Designing a minibinder against an actinomycete ASCH domain protein

The surface covered by the starting binder ran along an exposed strand edge of the target, an ASCH domain-containing protein from Actinomycetes. It took in the neighbouring sheet face and a patch rich in tyrosines and charged side chains. The 71-residue minibinder paired a short strand with the edge, laid its first helix across the sheet and draped a long acidic loop over the patch.

Target sequence: MRGEEEARAVADGPPDKIRTPRSVRVRSMNLYRRYFDLVADGSKTIEVRVQYPKLRDLAAGDYIRFTCGGDDALTKVKRVARYRSFEELLDTEGHEKVDPTSPRDQQSTAIRRIYGPEKEALGVLAIEIELVATT

Starting binder sequence: QPEDEFTDSDMIIFFIMLRILGIPDYFEEGDDDDDDPYGYGNGDKTMTLTKEIFMDLRRRALAKLAELLNQ

Predicted complex (target, then binder):
Amino acid sequence: MRGEEEARAVADGPPDKIRTPRSVRVRSMNLYRRYFDLVADGSKTIEVRVQYPKLRDLAAGDYIRFTCGGDDALTKVKRVARYRSFEELLDTEGHEKVDPTSPRDQQSTAIRRIYGPEKEALGVLAIEIELVATT
Amino acid sequence: QPEDEFTDSDMIIFFIMLRILGIPDYFEEGDDDDDDPYGYGNGDKTMTLTKEIFMDLRRRALAKLAELLNQ
Repeated sequence: MRGEEEARAVADGPPDKIRTPRSVRVRSMNLYRRYFDLVADGSKTIEVRVQYPKLRDLAAGDYIRFTCGGDDALTKVKRVARYRSFEELLDTEGHEKVDPTSPRDQQSTAIRRIYGPEKEALGVLAIEIELVATT
Repeated sequence: QPEDEFTDSDMIIFFIMLRILGIPDYFEEGDDDDDDPYGYGNGDKTMTLTKEIFMDLRRRALAKLAELLNQ
């Protein structure tokens, strides 16, 4: 009955993947009206971000609440993919999923006006989202 | 299927509760990043939603609704 199974499970650290019970990460992010409307109508399914430290733990199963003025859109993160450049991201994911109203080269140029090469070197994230609800 | 996992229905209820209450104190302010080409900078906030927090938000939302219905 009393075997030698003081297993590694009694190690001092918690097992991998054990979180506080029954929790989910929720983020709230502002969008300009143009991009909010694309999320809210379901045509923008990929959000693009630089991999700042605060985003390192972003994962499938997290939720993102996008806001614009008094309007909100709740989304679920389906997938997070990392790329070395914005062009690689746009070409691999499909630029139309980021913004179906803008040609690929126009999107790339606009992103680079805001982000310098130093920020891109942190890595770029494609965040695939599924619309859950809007107001 | 874990019984204690938040479902999409739970998250819709949470979303409605946020509308009733506004953004609750549980959201942490982001740093002063200028990192959002698609929106206003430094607007990102985050929280970890637990069942305890969900039930607290529910109690607060019901109280707010009761207040509004008595106006």

All structures and binding changes described here are computational predictions, and none was observed in an experiment. Each round mutated the best design so far, initially the starting binder. Target residues are always identified as such, and all others belong to the binder.

Round 1 put arginine in place of Met11 and glutamine in place of Tyr38, and was predicted to diminish binding sharply. Met11, in the first helix, had rested on target Val24 and Tyr63, while Tyr38, in the long loop, had nestled among target Tyr35, Glu47, Val48 and Val98. The mutant could not be placed reliably, so its contacts are unknown. A charge at a largely nonpolar contact is one plausible cause.

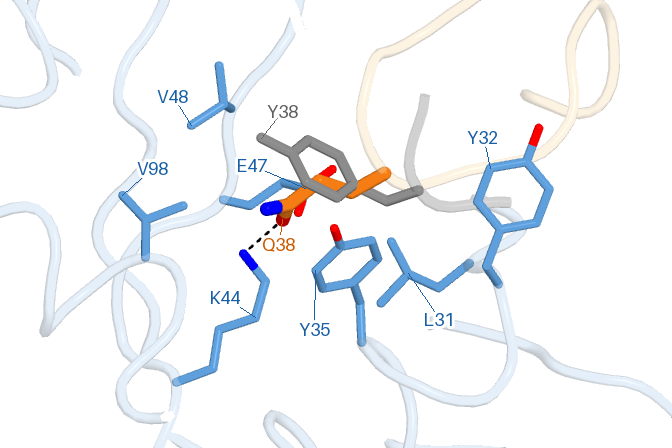
Glutamine in place of Tyr38 near target Tyr32, Tyr35 and Glu47, with the old side chain gray, the new one orange and target residues blue. Only one of the repeated predictions is pictured each time, with dashes for its possible hydrogen bonds; a bond that most other predictions lack is treated as absent in the text.

Round 2 tried tryptophan in place of Phe6, valine in place of Ile23 and alanine in place of Leu49, and the modelled interaction got much weaker. Ala49 kept the strand's backbone hydrogen bond to target Val24 but lost leucine's packing against it. Trp6 still touched that valine, and position 23 stayed marginal. The lost leucine contact may have mattered most, though it was not tested alone.

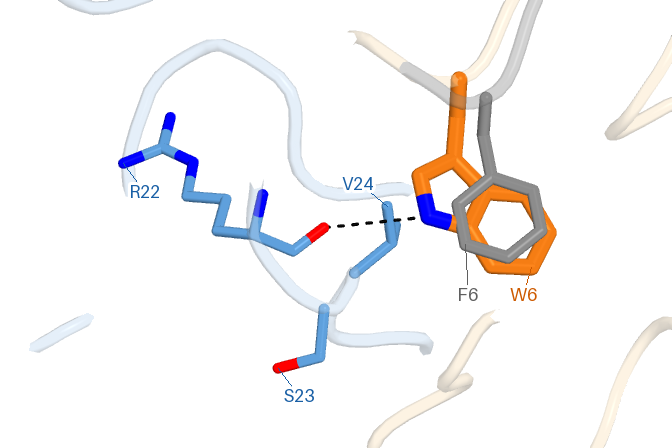
Tryptophan in place of Phe6, beside target Arg22, Ser23 and Val24.

With tryptophan in place of Asp4 and leucine in place of Tyr38, round 3 left predicted binding about the same and was not kept. Trp4 only grazed target Arg22, where aspartate had packed. Leu38 gave up the tyrosine's contacts and settled on target Ile114. Tyr38 thus looked replaceable, which casts suspicion on Arg11 in round 1.

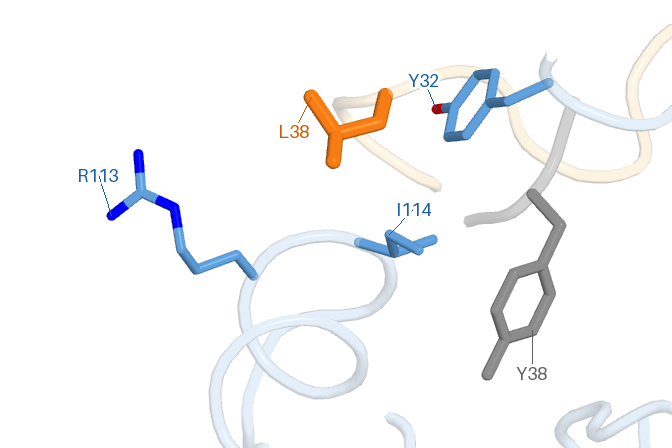
Leucine in place of Tyr38 near target Tyr32, Arg113 and Ile114, with the old binder overlaid on the new pose.

Round 4 brought lysine in place of Arg19 and glutamate in place of Asp34, a pair predicted to boost binding. On the helix, Lys19 preserved the salt bridge to target Asp72 and the hydrogen bond to the backbone of target Gly70, and nearby Phe15 gained contact with target Arg65. Glu34 lost the loop's salt bridge to target Lys119. These contacts do not readily explain the gain. Both mutations were carried forward.

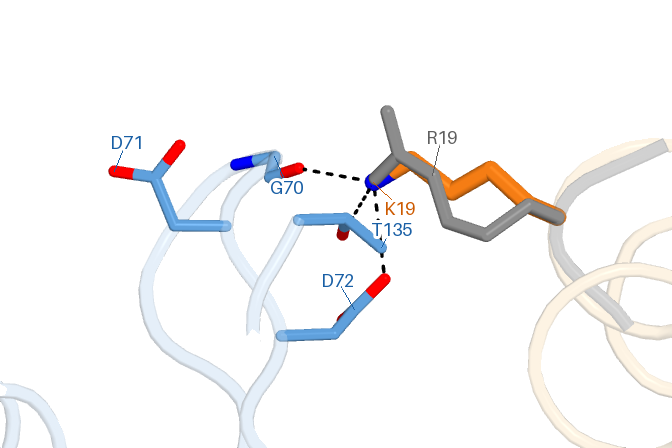
Lysine in place of Arg19, with target Gly70, Asp72 and Thr135.

Tyrosine in place of Gln1 and leucine in place of Phe27, in round 5, were expected to reduce affinity. The previously free N-terminal position now touched target Arg19, but the loop's Leu27 lost the contact with target Val26. Leucine probably lacked the reach of the aromatic ring.

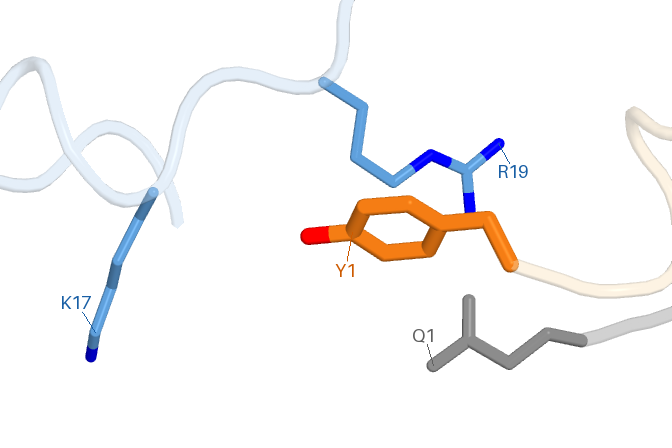
Tyrosine in place of Gln1 near target Lys17 and Arg19, with the old binder overlaid on the new pose.

Round 6 combined methionine in place of Ile23, leucine in place of Tyr38 and serine in place of Leu49, and the modelled interaction became far weaker. No trustworthy bound arrangement emerged. Ile23 had been peripheral and Leu38 had been tolerated earlier, so the likeliest culprit was the small, polar serine where leucine had covered target Val24.

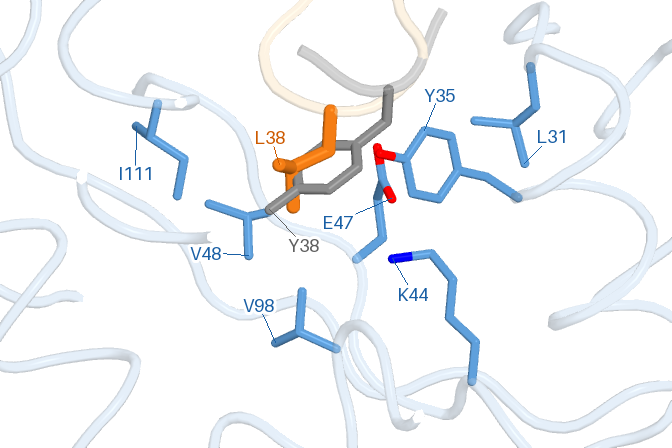
Leucine in place of Tyr38, with target Tyr35, Glu47, Val48 and Val98.

In round 7, tyrosine in place of Phe14 and glutamate in place of Gly30 were predicted to diminish binding. The helix's Tyr14 still lay on target Val26, but Phe27 lost its hold there, and Glu30 found no lasting partner where glycine had brushed target Lys54. The added hydroxyl may have disturbed a nonpolar cluster, or the loop may have shifted.

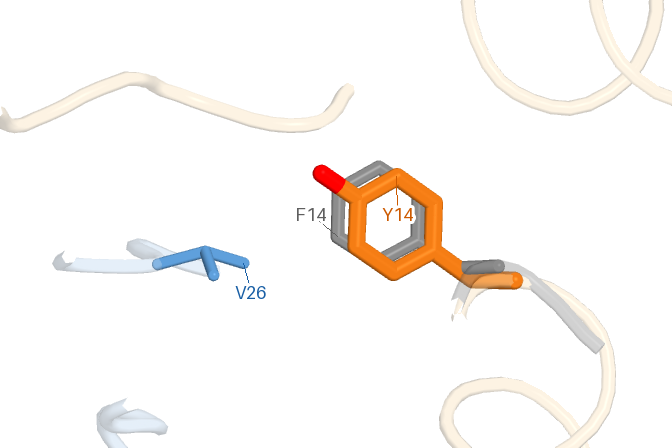
Tyrosine in place of Phe14, next to target Val26.

Round 8 used methionine in place of Phe27, glutamine in place of Glu29 and leucine in place of Tyr40, which weakened the modelled interaction. Met27 only skimmed target Val26, and position 29 lost its backbone hydrogen bond to target Lys54. Leu40 retained the contacts with target Asn30 and Tyr32, making the other two loop changes the more evident suspects.

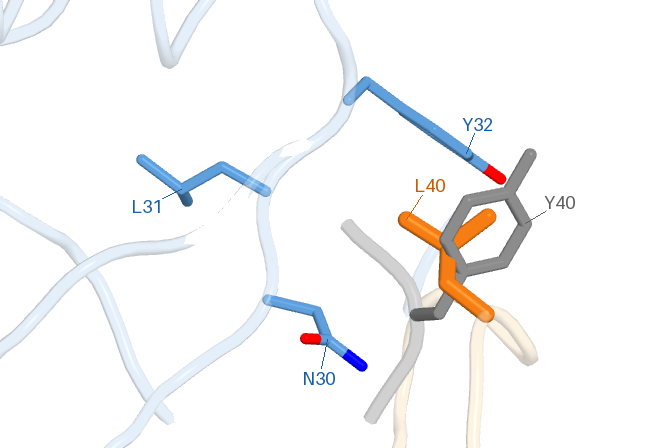
Leucine in place of Tyr40, with target Asn30, Leu31 and Tyr32.

Round 9 introduced glutamate in place of Asp8, glutamate in place of Gly39 and isoleucine in place of Met47, with little change in expected affinity. On the helix, Glu8 traded a hydrogen bond to target Tyr63 and a salt bridge to target Lys76 for contact with target Val132. Ile47 kept its strand pairing with target Val26 and added packing there, while position 39 remained peripheral. Gains and losses may have cancelled, and nothing was kept.

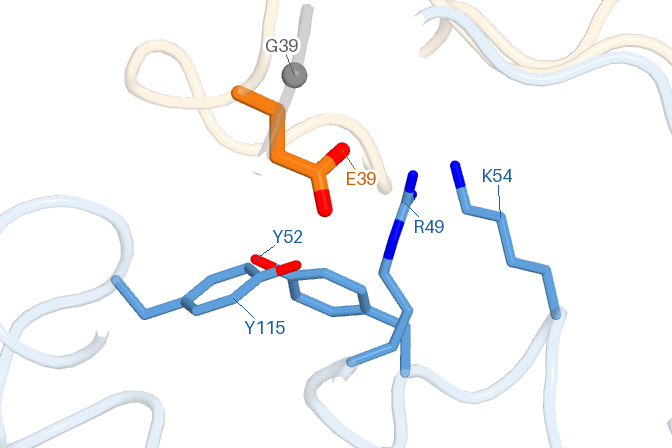
Glutamate in place of Gly39 near target Arg49, Tyr52 and Lys54, with the old binder overlaid on the new pose.

Valine in place of Ile12 and phenylalanine in place of Leu49 made up round 10, which was expected to reduce affinity greatly. The shorter Val12 drew back from target Val132, whereas Phe49 touched both Val24 and Val26 of the target. Either the helix needed isoleucine's extra carbon, or the ring fitted poorly despite its added contact, or both.

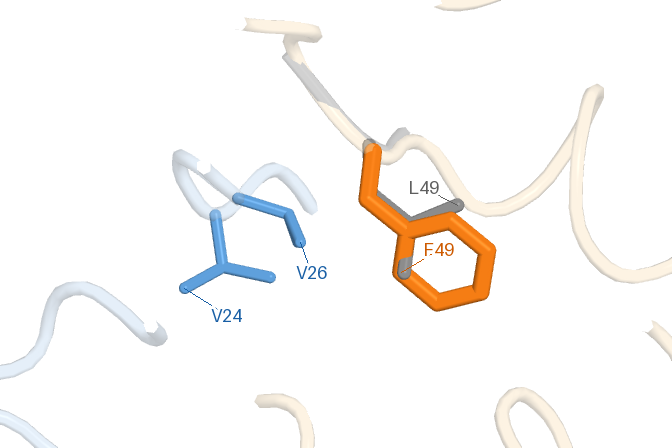
Phenylalanine in place of Leu49, with target Val24 and Val26.

Round 11 placed glutamate in place of both Phe6 and Asp31, and the modelled interaction got weaker. Phe6, just ahead of the helix, had covered target Ser23 and Val24, and Asp31 had leaned on target Tyr52 and Lys54. Neither glutamate held a contact, and Leu49 also lost its packing on target Val24. A carboxylate is presumably a poor cover for that valine.

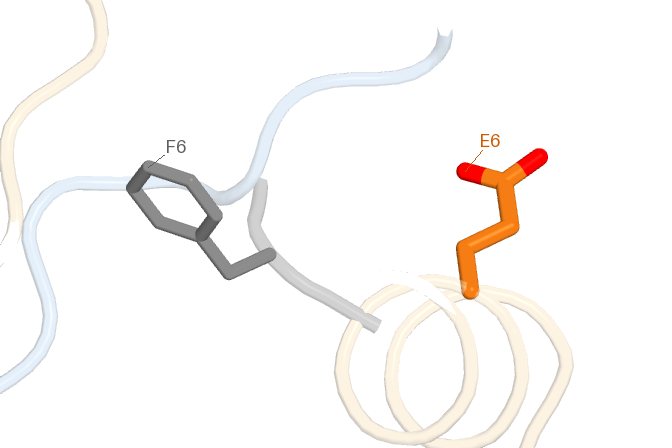
Glutamate in place of Phe6, with the old binder overlaid on the new pose and no target residue close enough to draw.

In round 12, glutamate in place of Leu18, tryptophan in place of Gly39 and tyrosine in place of Thr48 were predicted to diminish binding. All three positions had been marginal, and each gained a partner: Glu18 formed a salt bridge with target Arg65, Trp39 met target Arg49, and Tyr48 met target Arg25. Only the contact of Phe6 with target Ser23 disappeared, so the contacts leave the result largely unexplained.

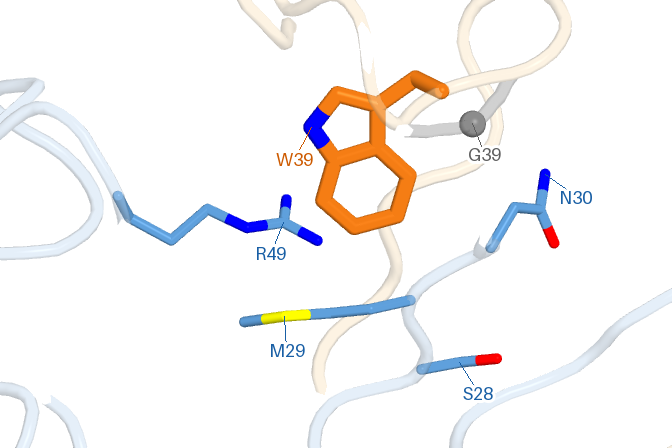
Tryptophan in place of Gly39 near target Asn30 and Arg49, with the old binder overlaid on the new pose.

Round 13 put aspartate in place of Pro24, leucine in place of Gly30 and glutamate in place of Asp31, and the modelled interaction got stronger. Asp24 made a salt bridge to target Arg65 where proline had had no partner. Leu30 lay against target Arg27 and Lys54, whose long side chains offer nonpolar surface, while Glu31 loosened its contacts. Phe27 also reached target Arg65, and the Gly41 backbone hydrogen-bonded to target Lys54. Together these probably anchored the loop better, and all three mutations were carried forward.

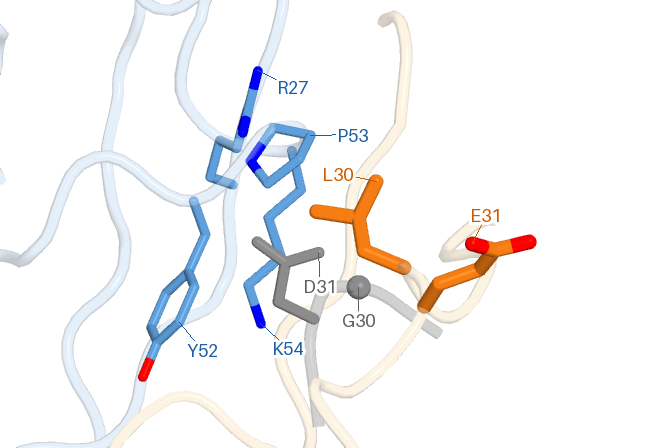
Glutamate in place of Asp31 and leucine in place of Gly30, with target Arg27, Tyr52 and Lys54.

Round 14 tried tyrosine in place of both Phe15 and Phe27, plus glutamate in place of Leu30, and was expected to reduce affinity. Tyr15 added hydrogen bonds to target Asp72 and Thr135, and Glu30 paired with target Arg27. However, positions 15, 24 and 27 all lost contact with target Arg65, and Lys19 lost its bond to target Gly70. The new polar contacts apparently did not repay those losses.

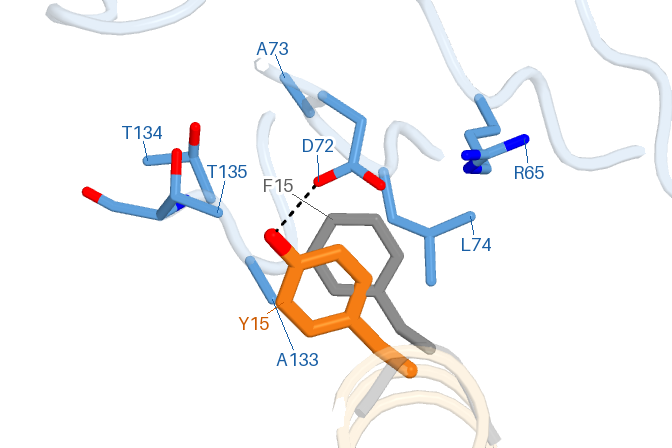
Tyrosine in place of Phe15, among target Arg65, Asp72, Leu74 and Thr135.

With valine in place of both Thr46 and Thr48 and serine in place of Lys51, round 15 hardly moved predicted binding and was not kept. On the strand, Val46 packed more closely against target Arg25 and Arg27, while Val48 stayed marginal. Ser51, in the second helix, gained a hydrogen bond to target Arg22. Possibly offsetting this, Leu30 left target Arg27 and Asp44 left target Met29.

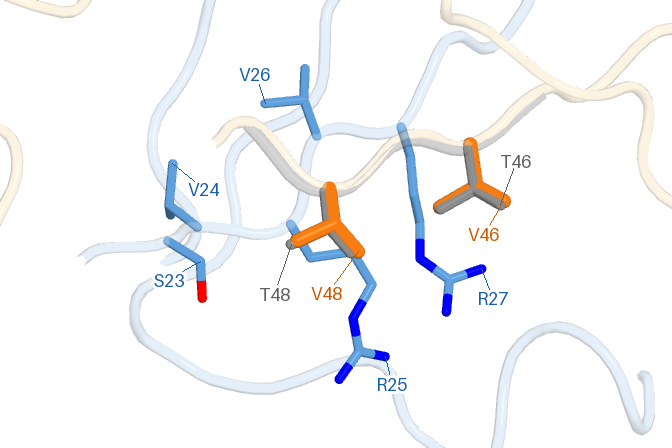
Valine in place of Thr46 and of Thr48, along target Ser23 to Arg27.

Round 16 had lysine in place of Leu18, glutamate in place of Asp24 and glycine in place of Asp44, and the modelled interaction weakened. Glu24 preserved the salt bridge to target Arg65, while Lys18 made no stable contact. Gly44, just before the strand, lost the salt bridge to target Lys54 and the packing on target Met29. That is a plausible cause, although replacing Leu18 had also accompanied a loss in round 12.

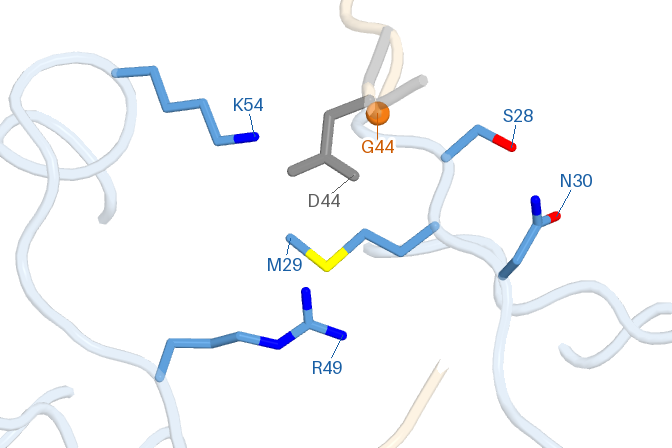
Glycine in place of Asp44, with target Ser28, Met29 and Lys54.

In round 17, aspartate in place of Glu5, glutamine in place of Lys19 and threonine in place of Tyr38 left expected affinity essentially unchanged and were not kept. Position 5 lost only a glancing contact. Gln19 hydrogen-bonded to target Asp72, suggesting that a charge was not essential there. Tyr38 by now lay on target Ile114 and Tyr115, and threonine kept the isoleucine contact while hydrogen-bonding to its backbone.

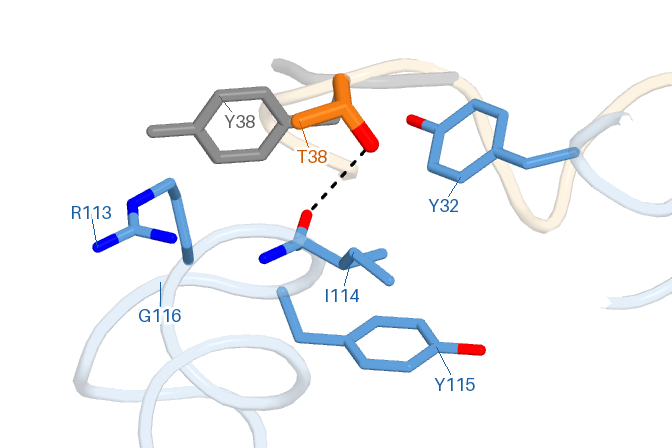
Threonine in place of Tyr38, with target Tyr32, Ile114 and Tyr115.

Valine in place of Phe27 and isoleucine in place of Lys45, in round 18, were predicted to diminish binding severely. Val27 lost the ring's contacts with target Val26, Ser28 and Arg65, and Leu30 came away from target Arg27 and Lys54. Ile45 kept its backbone pairing with target Ser28 and removed a positive charge near target Arg65, so the missing ring seems the better explanation.

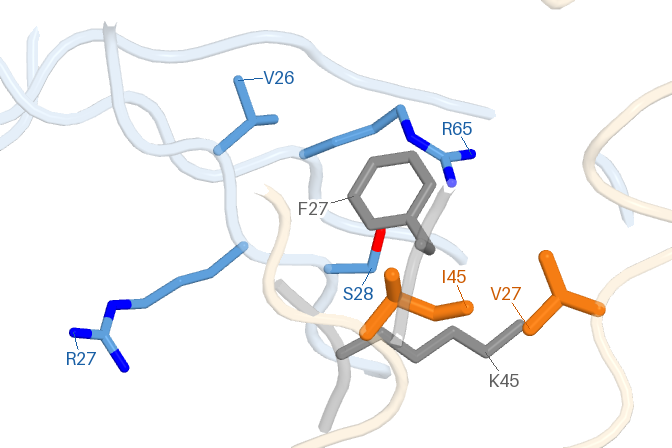
Isoleucine in place of Lys45 and valine in place of Phe27, with target Val26, Ser28 and Arg65.

Round 19 put alanine in place of Ser9 and proline in place of Glu29, and the modelled interaction stayed about level. Neither the helix position nor the loop position engaged the target before or after, and neither mutation was kept.

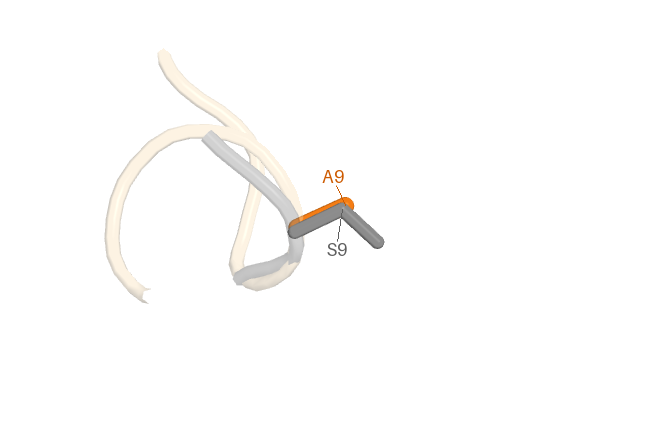
Alanine in place of Ser9, with no target residue close enough to draw.

The best design overall came from round 13 and was predicted to bind far better than the start. It carried Lys19 and Glu34 from round 4, together with Asp24, Leu30 and Glu31.

Final binder sequence: QPEDEFTDSDMIIFFIMLKILGIDDYFEELEDDEDDPYGYGNGDKTMTLTKEIFMDLRRRALAKLAELLNQ

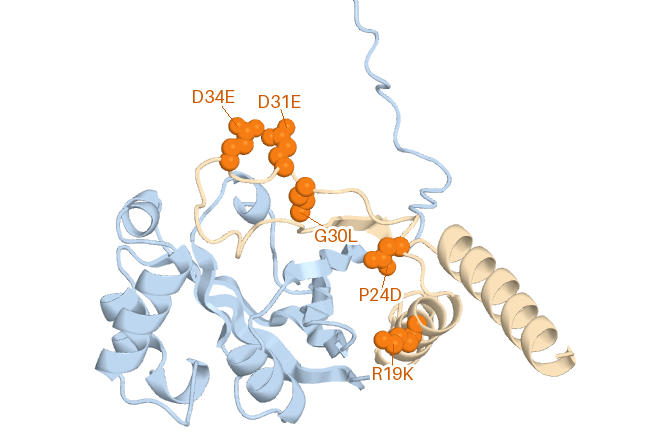
The final complex, with the target pale blue, the binder pale orange and side chains that differ from the start as orange spheres.

The predictions favored a binder that paired its backbone at positions 45, 47 and 49 with target Ser28, Val26 and Val24, and covered the two valines with nonpolar side chains: Phe6, Met11, Phe14, Phe27 and Leu49. Every round that replaced Phe27 or Leu49 lowered predicted binding, although always alongside other mutations. On the helix, the favored design set Ile12 against target Val132, Phe15 against target Leu74 and its neighbours, and a hydrogen-bond donor at position 19 facing target Asp72.

Around that core, the predictions favored acidic residues at 24 and 44, facing target Arg65 and Lys54, and leucine at 30 against target Arg27 and Lys54. Positions 38 and 46 to 48 tolerated some variation. The changes to avoid, as far as these grouped mutations can tell, were adding charges or hydroxyls to the nonpolar core, shortening its side chains, and putting a bulky ring at 49.